The target was the periplasmic subunit of an ABC-type glycine betaine transporter from Sphingobacteriaceae.

Target sequence: MGVCCCIFLSCGKHVNKRISLGVVSGWAEGEAMTLVAQEALNRAGYHVVLQKAAPNLLFASMDNGDTDAYMDVWLPKTHGDKVARFSKIHSTGIIYEGALLGLVVPDYVTINSIDELNKHKNQFGGRMIGIERGSGIAAATDRVLTEYNLDYVQLNSSTVAMISELQKAVREKRWIIVTGWKPHWMFARFDLKFLKDPKQVYGEAERIEAYVREGLDKEFPEVYGFFQQISFDDETMSDLLAKMEESKNQKETAKQWVDEHQDLVNTWFRKQKK

Starting minibinder sequence: SLIEILKSRNFTTDDIKEILEELLENPDNESAFQVFKKLVNKSSGSDWTREQVREKMRELLRELRQ

All structures and effects on binding described here are a prediction model's presumably reasonable guesses, and none was measured.

## Round 1: N10E

Asn10, in a binder loop, hydrogen-bonded to the backbone of target Arg85. When assessed against the target, the N10E variant was predicted to bind less strongly than the starting design, which remained the incumbent. Glu10 rested against Arg85 and bonded to it through its own backbone, but the original hydrogen bond was gone. A negative charge near the arginine apparently did not make up for it.

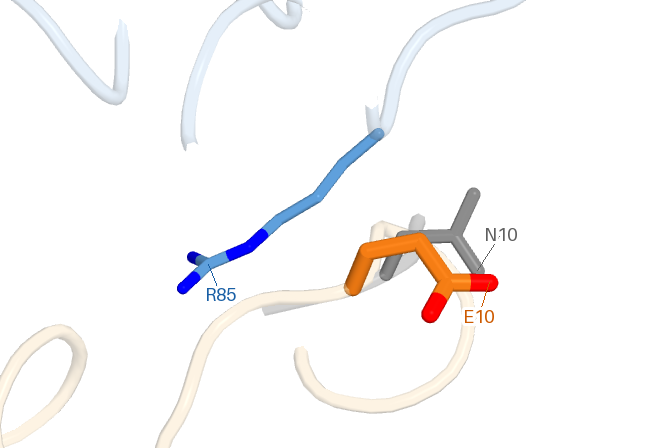
N10E beside target Arg85, with the old side chain in gray, the new one in orange and the target in blue. Here and below, any dashes link polar atoms that lie close in one sampled model; the text goes by what most predictions agree on, which may be fewer bonds.

## Round 2: N29Q and R50D

Binder loop residue Asn29 only grazed target Lys52, and Arg50, in the binder's helix 4, had no lasting target contact. The modelled complex with the N29Q/R50D variant held together more tightly than the incumbent's, so both replacements were carried forward. Neither Gln29 nor Asp50 touched the target consistently, so the contacts did not explain the gain, and neither could be credited alone.

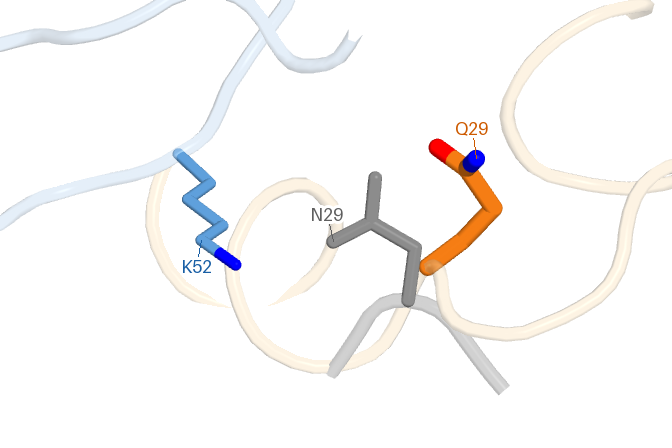
N29Q, shown with target Lys52.

## Round 3: T12W and K38Y

Binder loop residue Thr12 brushed target Arg85, while Lys38 in helix 3 lay against target Asp66 and formed a salt bridge with it. The T12W/K38Y form was predicted to perform far worse than the incumbent. No reliable pose emerged, so the new contacts could not be read. Losing the charge pair or adding two bulky rings might have been responsible.

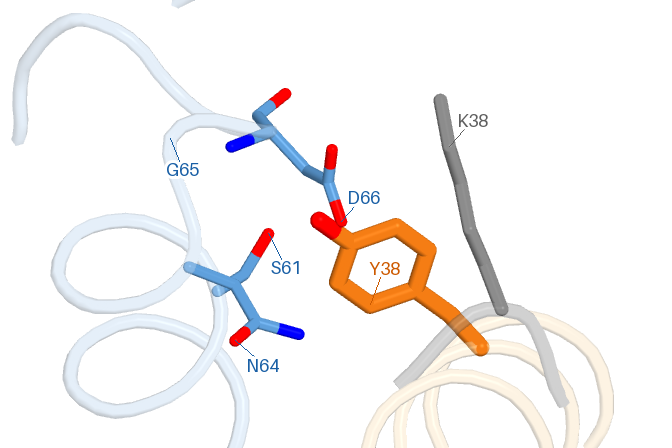
K38Y laid onto the earlier design's pose, near target Ser61, Asn64, Gly65 and Asp66.

## Round 4: D15S

Asp15, in the binder's helix 2, formed salt bridges with target Lys82 and Arg85 and a hydrogen bond with target Asn56. The D15S variant was expected to lose affinity relative to the incumbent. Ser15 kept only a glancing contact with Asn56. A short, neutral side chain cannot pair with two basic residues as a carboxylate does, which probably explained the loss.

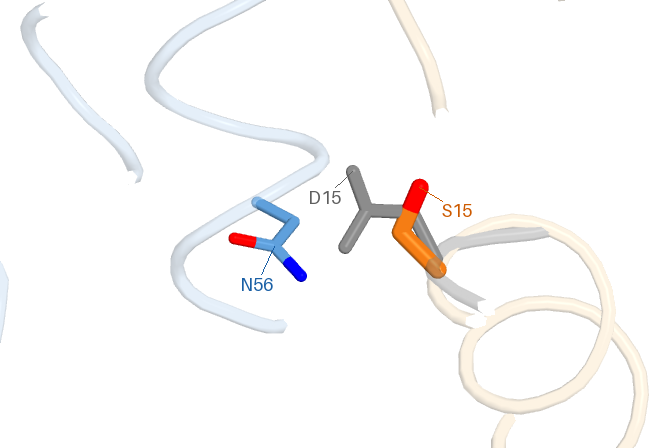
D15S near target Asn56, with the old binder laid onto the new pose.

## Round 5: R9Y and D15Y

Arg9, in the binder's helix 1, formed a salt bridge with target Asp63, and binder Asp15 engaged target Asn56, Lys82 and Arg85. With tyrosine at both positions, computed binding was far weaker than the incumbent's.

Tyr9 hydrogen-bonded to target Asn64, while Tyr15 leaned on Asn56 and bonded to its backbone. The salt bridges at both positions disappeared, as did binder Asn10's bond to the Arg85 backbone. Neutral hydrogen bonds seemed a poor exchange for charge pairs, though each replacement's share of the cost was unclear.

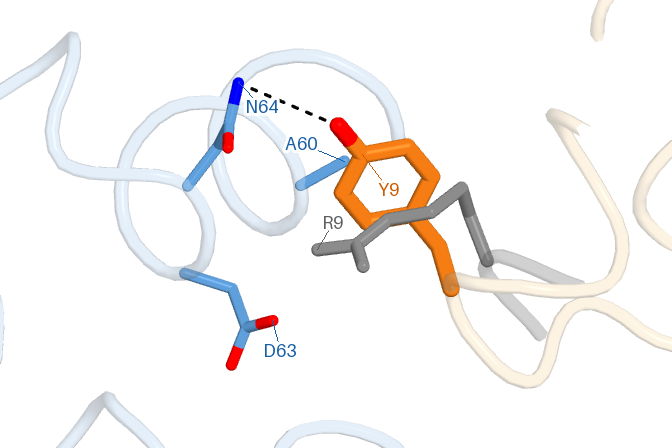
R9Y with target Ala60, Asp63 and Asn64.

## Round 6: S31W

Ser31, in the binder's helix 3, sat against target Lys52 and hydrogen-bonded to its backbone. The complex with the S31W variant was predicted to be much looser than the incumbent's. Trp31 contacted target Gln51 and Lys52, but the serine's bond was lost, along with the backbone-to-backbone bond between binder Ala32 and Lys52. The large indole probably kept this end of the helix from settling against the target strand.

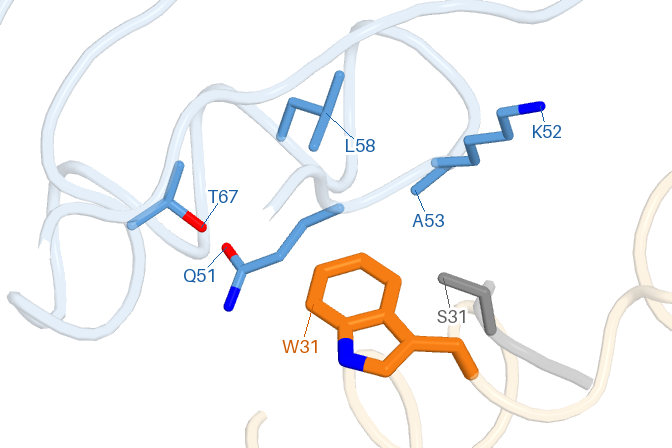
S31W among target Gln51, Lys52, Ala53, Leu58 and Thr67.

## Round 7: F11L

Binder loop residue Phe11 rested on Asn56 and Ala60 of a target helix. In the predictions, the F11L form performed better than the incumbent and took its place.

Leu11 kept both contacts, and its neighbors gained some. Binder Asn10 added a bond from its backbone to target Arg85 and a contact with target Phe86, while binder Asp15 packed against Asn56. The smaller hydrophobic side chain may have let the loop sit closer.

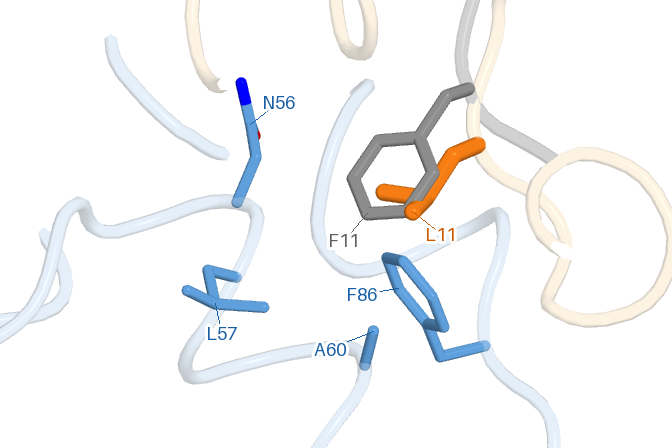
F11L with target Asn56, Leu57, Ala60 and Phe86.

## Round 8: L11W

The binder's new Leu11, touching target Asn56 and Ala60, was replaced with tryptophan. The L11W variant was predicted to lose a great deal of affinity, and leucine stayed. Trp11 contacted target Ala60 and Phe86, while binder Asn10 lost both recent gains and binder Asp15 lost its hydrogen bond to Asn56. This suggested that too much bulk here displaced the surrounding residues.

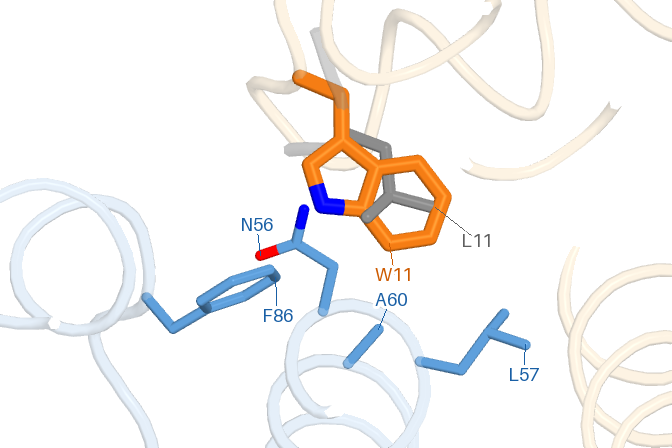
L11W with target Asn56, Leu57, Ala60 and Phe86.

## Round 9: E22Y and L39Q

Binder Glu22 in helix 2 touched target Ala54, and binder Leu39 in helix 3 covered target Ala60 and Asn64. Assessed for binding, the E22Y/L39Q variant came out far weaker than the incumbent in the model. Tyr22 and Gln39 kept the same partners, so the contacts offered no clear explanation. Burying a polar amide in place of leucine could have been costly, but so could exchanging the glutamate for a ring.

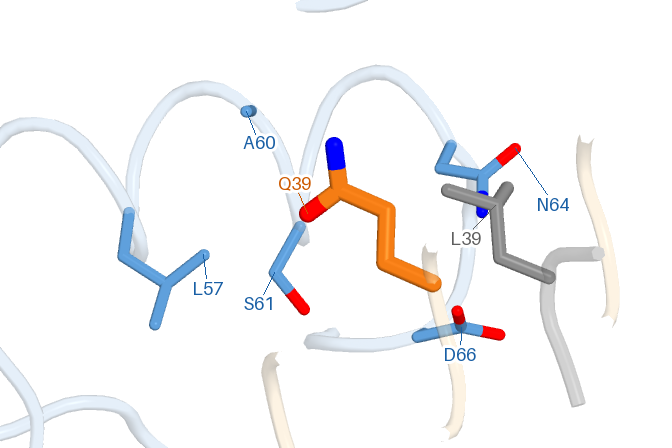
L39Q among target Leu57, Ala60, Ser61, Asn64 and Asp66.

## Round 10: L11M

Methionine replaced binder Leu11, which lay on target Asn56 and Ala60. The modelled L11M complex was less tight than the incumbent's. Met11 touched target Leu57 instead, and binder Asn10 lost its contact with target Phe86. Since methionine is hydrophobic and similar in size, leucine's branched shape probably mattered as well as its modest volume.

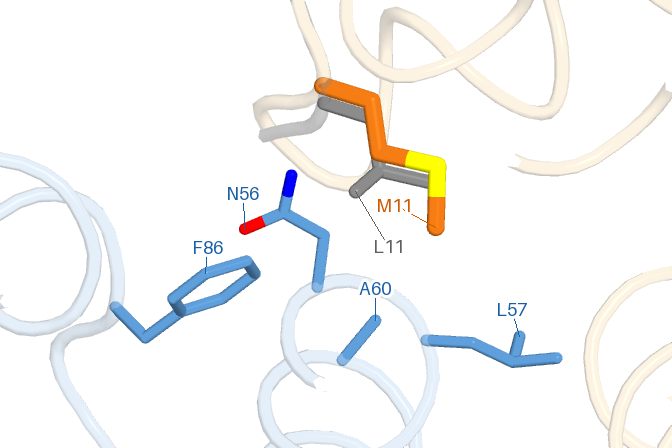
L11M with target Asn56, Leu57, Ala60 and Phe86.

## Round 11: F36W

Phe36, in the binder's helix 3, packed against target Leu57. The F36W form was predicted to perform on a par with the incumbent and was not adopted. Trp36 still met Leu57, although binder Leu11 lost touch with target Asn56. There seemed to be room for a larger ring here, but no net benefit.

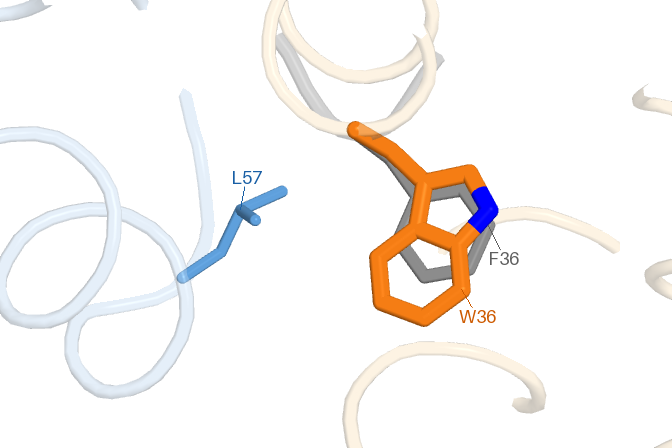
F36W beside target Leu57.

## Round 12: V35H

Val35, also in the binder's helix 3, nestled against target Gln51 and Leu57. The V35H variant was expected to have much lower affinity than the incumbent.

His35 kept both contacts and added a hydrogen bond to target Ser61, but binder Ser31 and Ala32 both lost their bonds to the backbone of target Lys52. As with S31W, a larger side chain appeared to push the helix off the strand, at a cost the new bond did not repay.

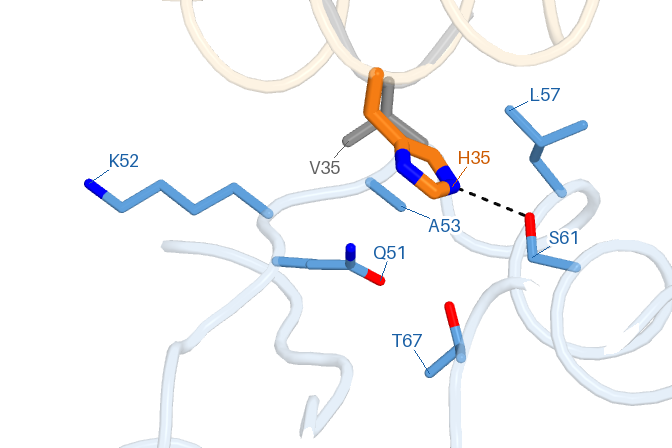
V35H with target Gln51, Lys52, Leu57 and Ser61 among the residues drawn, and the old binder laid onto the new pose.

## Round 13: S31Y and K42S

Binder Ser31 bonded to the backbone of target Lys52. Farther along helix 3, Lys42 lay against target Asn64, bonded to its backbone and formed a salt bridge with target Asp66. The S31Y/K42S variant was computed to bind about as strongly as the incumbent, which was retained.

Tyr31 only skimmed Lys52, and Ser42 hydrogen-bonded to Asn64, so the contacts did not readily explain the tie. Unlike with S31W, however, binder Ala32 kept its backbone bond to Lys52. That bond may have mattered more than the serine's, although the two replacements could also have offset each other.

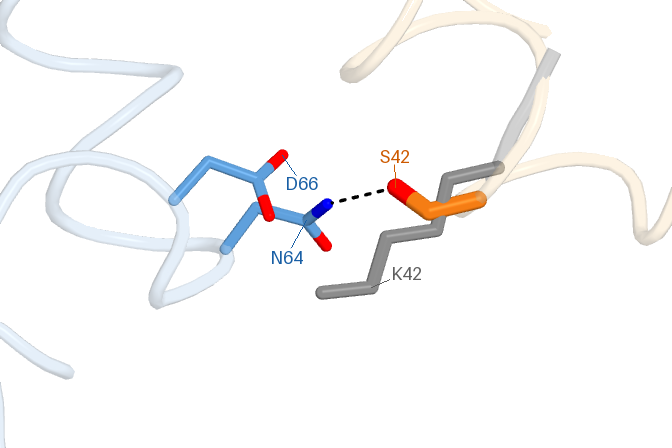
K42S with target Asn64 and Asp66.

## Round 14: L23I

Leu23, in the binder's helix 2, made no persistent contact with the target. The complex with the L23I variant was predicted to be tighter than the incumbent's, and the replacement was carried forward. Ile23 just reached target Leu57. Moving the branch point may have improved packing around that leucine or within the binder, but so faint a contact was thin evidence.

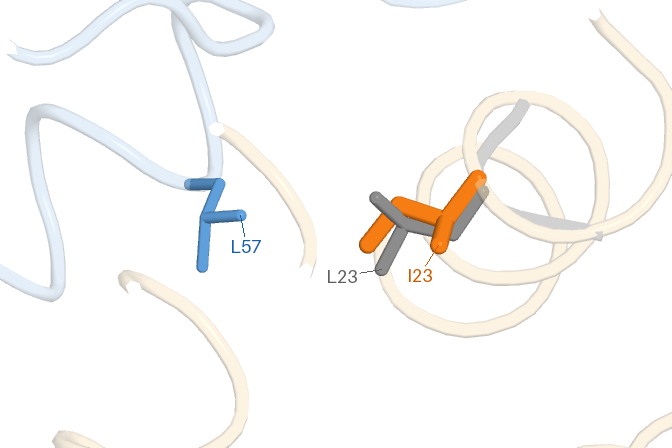
L23I near target Leu57, with the old binder laid onto the new pose.

## Round 15: D15L and L39N

Binder Asp15 touched target Asn56 and paired with target Lys82 and Arg85, while binder Leu39 lay over target Ala60 and Asn64. The D15L/L39N form performed far worse than the incumbent in the predictions.

Leu15 contacted target Asn56, Arg85 and Phe86, and Asn39 bonded to target Ser61 and touched Asp66. Binder Glu18 picked up a salt bridge with Arg85 and binder Glu22 engaged Asn56, but binder Asn10 lost its hold on Arg85 and Phe86. The rearranged interface presumably could not offset the combined loss of Asp15's charge, Leu39's nonpolar packing and the loop contacts.

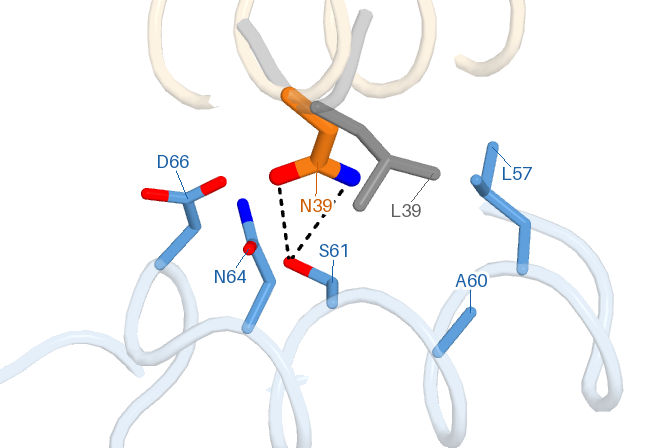
L39N among target Leu57, Ala60, Ser61, Asn64 and Asp66.

## The best design and the target's preferences

The best design carried F11L, L23I, N29Q and R50D. It was predicted to bind far better than the start, with a confidently modelled interface.

Final sequence: SLIEILKSRNLTTDDIKEILEEILENPDQESAFQVFKKLVNKSSGSDWTDEQVREKMRELLRELRQ

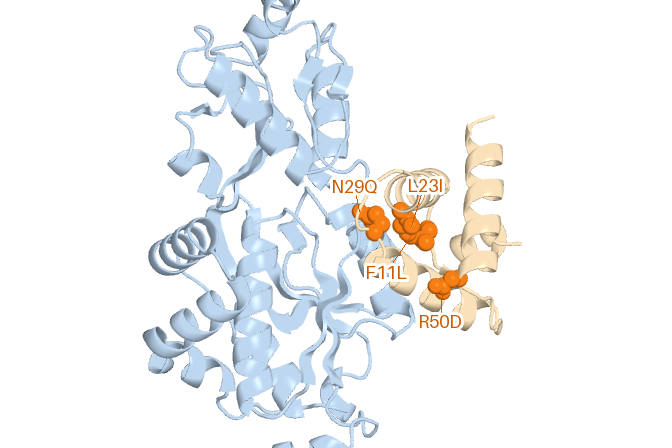
The whole final complex, with the target in pale blue, the binder in pale orange and side chains that differ from the start as orange spheres.

The predictions favored a hydrophobic binder face over target Asn56, Leu57 and Ala60, built from Leu11, Ile19, Val35, Phe36 and Leu39, with Ile23 at its edge. Position 11 preferred leucine to phenylalanine, methionine or tryptophan, and position 35 preferred compact valine to histidine. Position 36 accepted either aromatic residue tried.

Around that face, they favored binder Asp15 opposite target Lys82 and Arg85, binder Asn10 against target Arg85 and Phe86, and a backbone bond from binder Ala32 to target Lys52. Binder Arg9 and Lys38 faced target Asp63 and Asp66 and looked worth keeping, although they, like Leu39, were changed only in paired replacements. Binder Ser31 and Lys42 were replaceable in the one combination tried.

The predictions disfavored removing the negative charge at binder position 15, crowding positions 11 or 35, placing tryptophan at 31 and, less certainly, putting a polar side chain at 39. New contacts generally did not help when they came at the expense of the Asp15 salt bridges or the Ala32 backbone bond.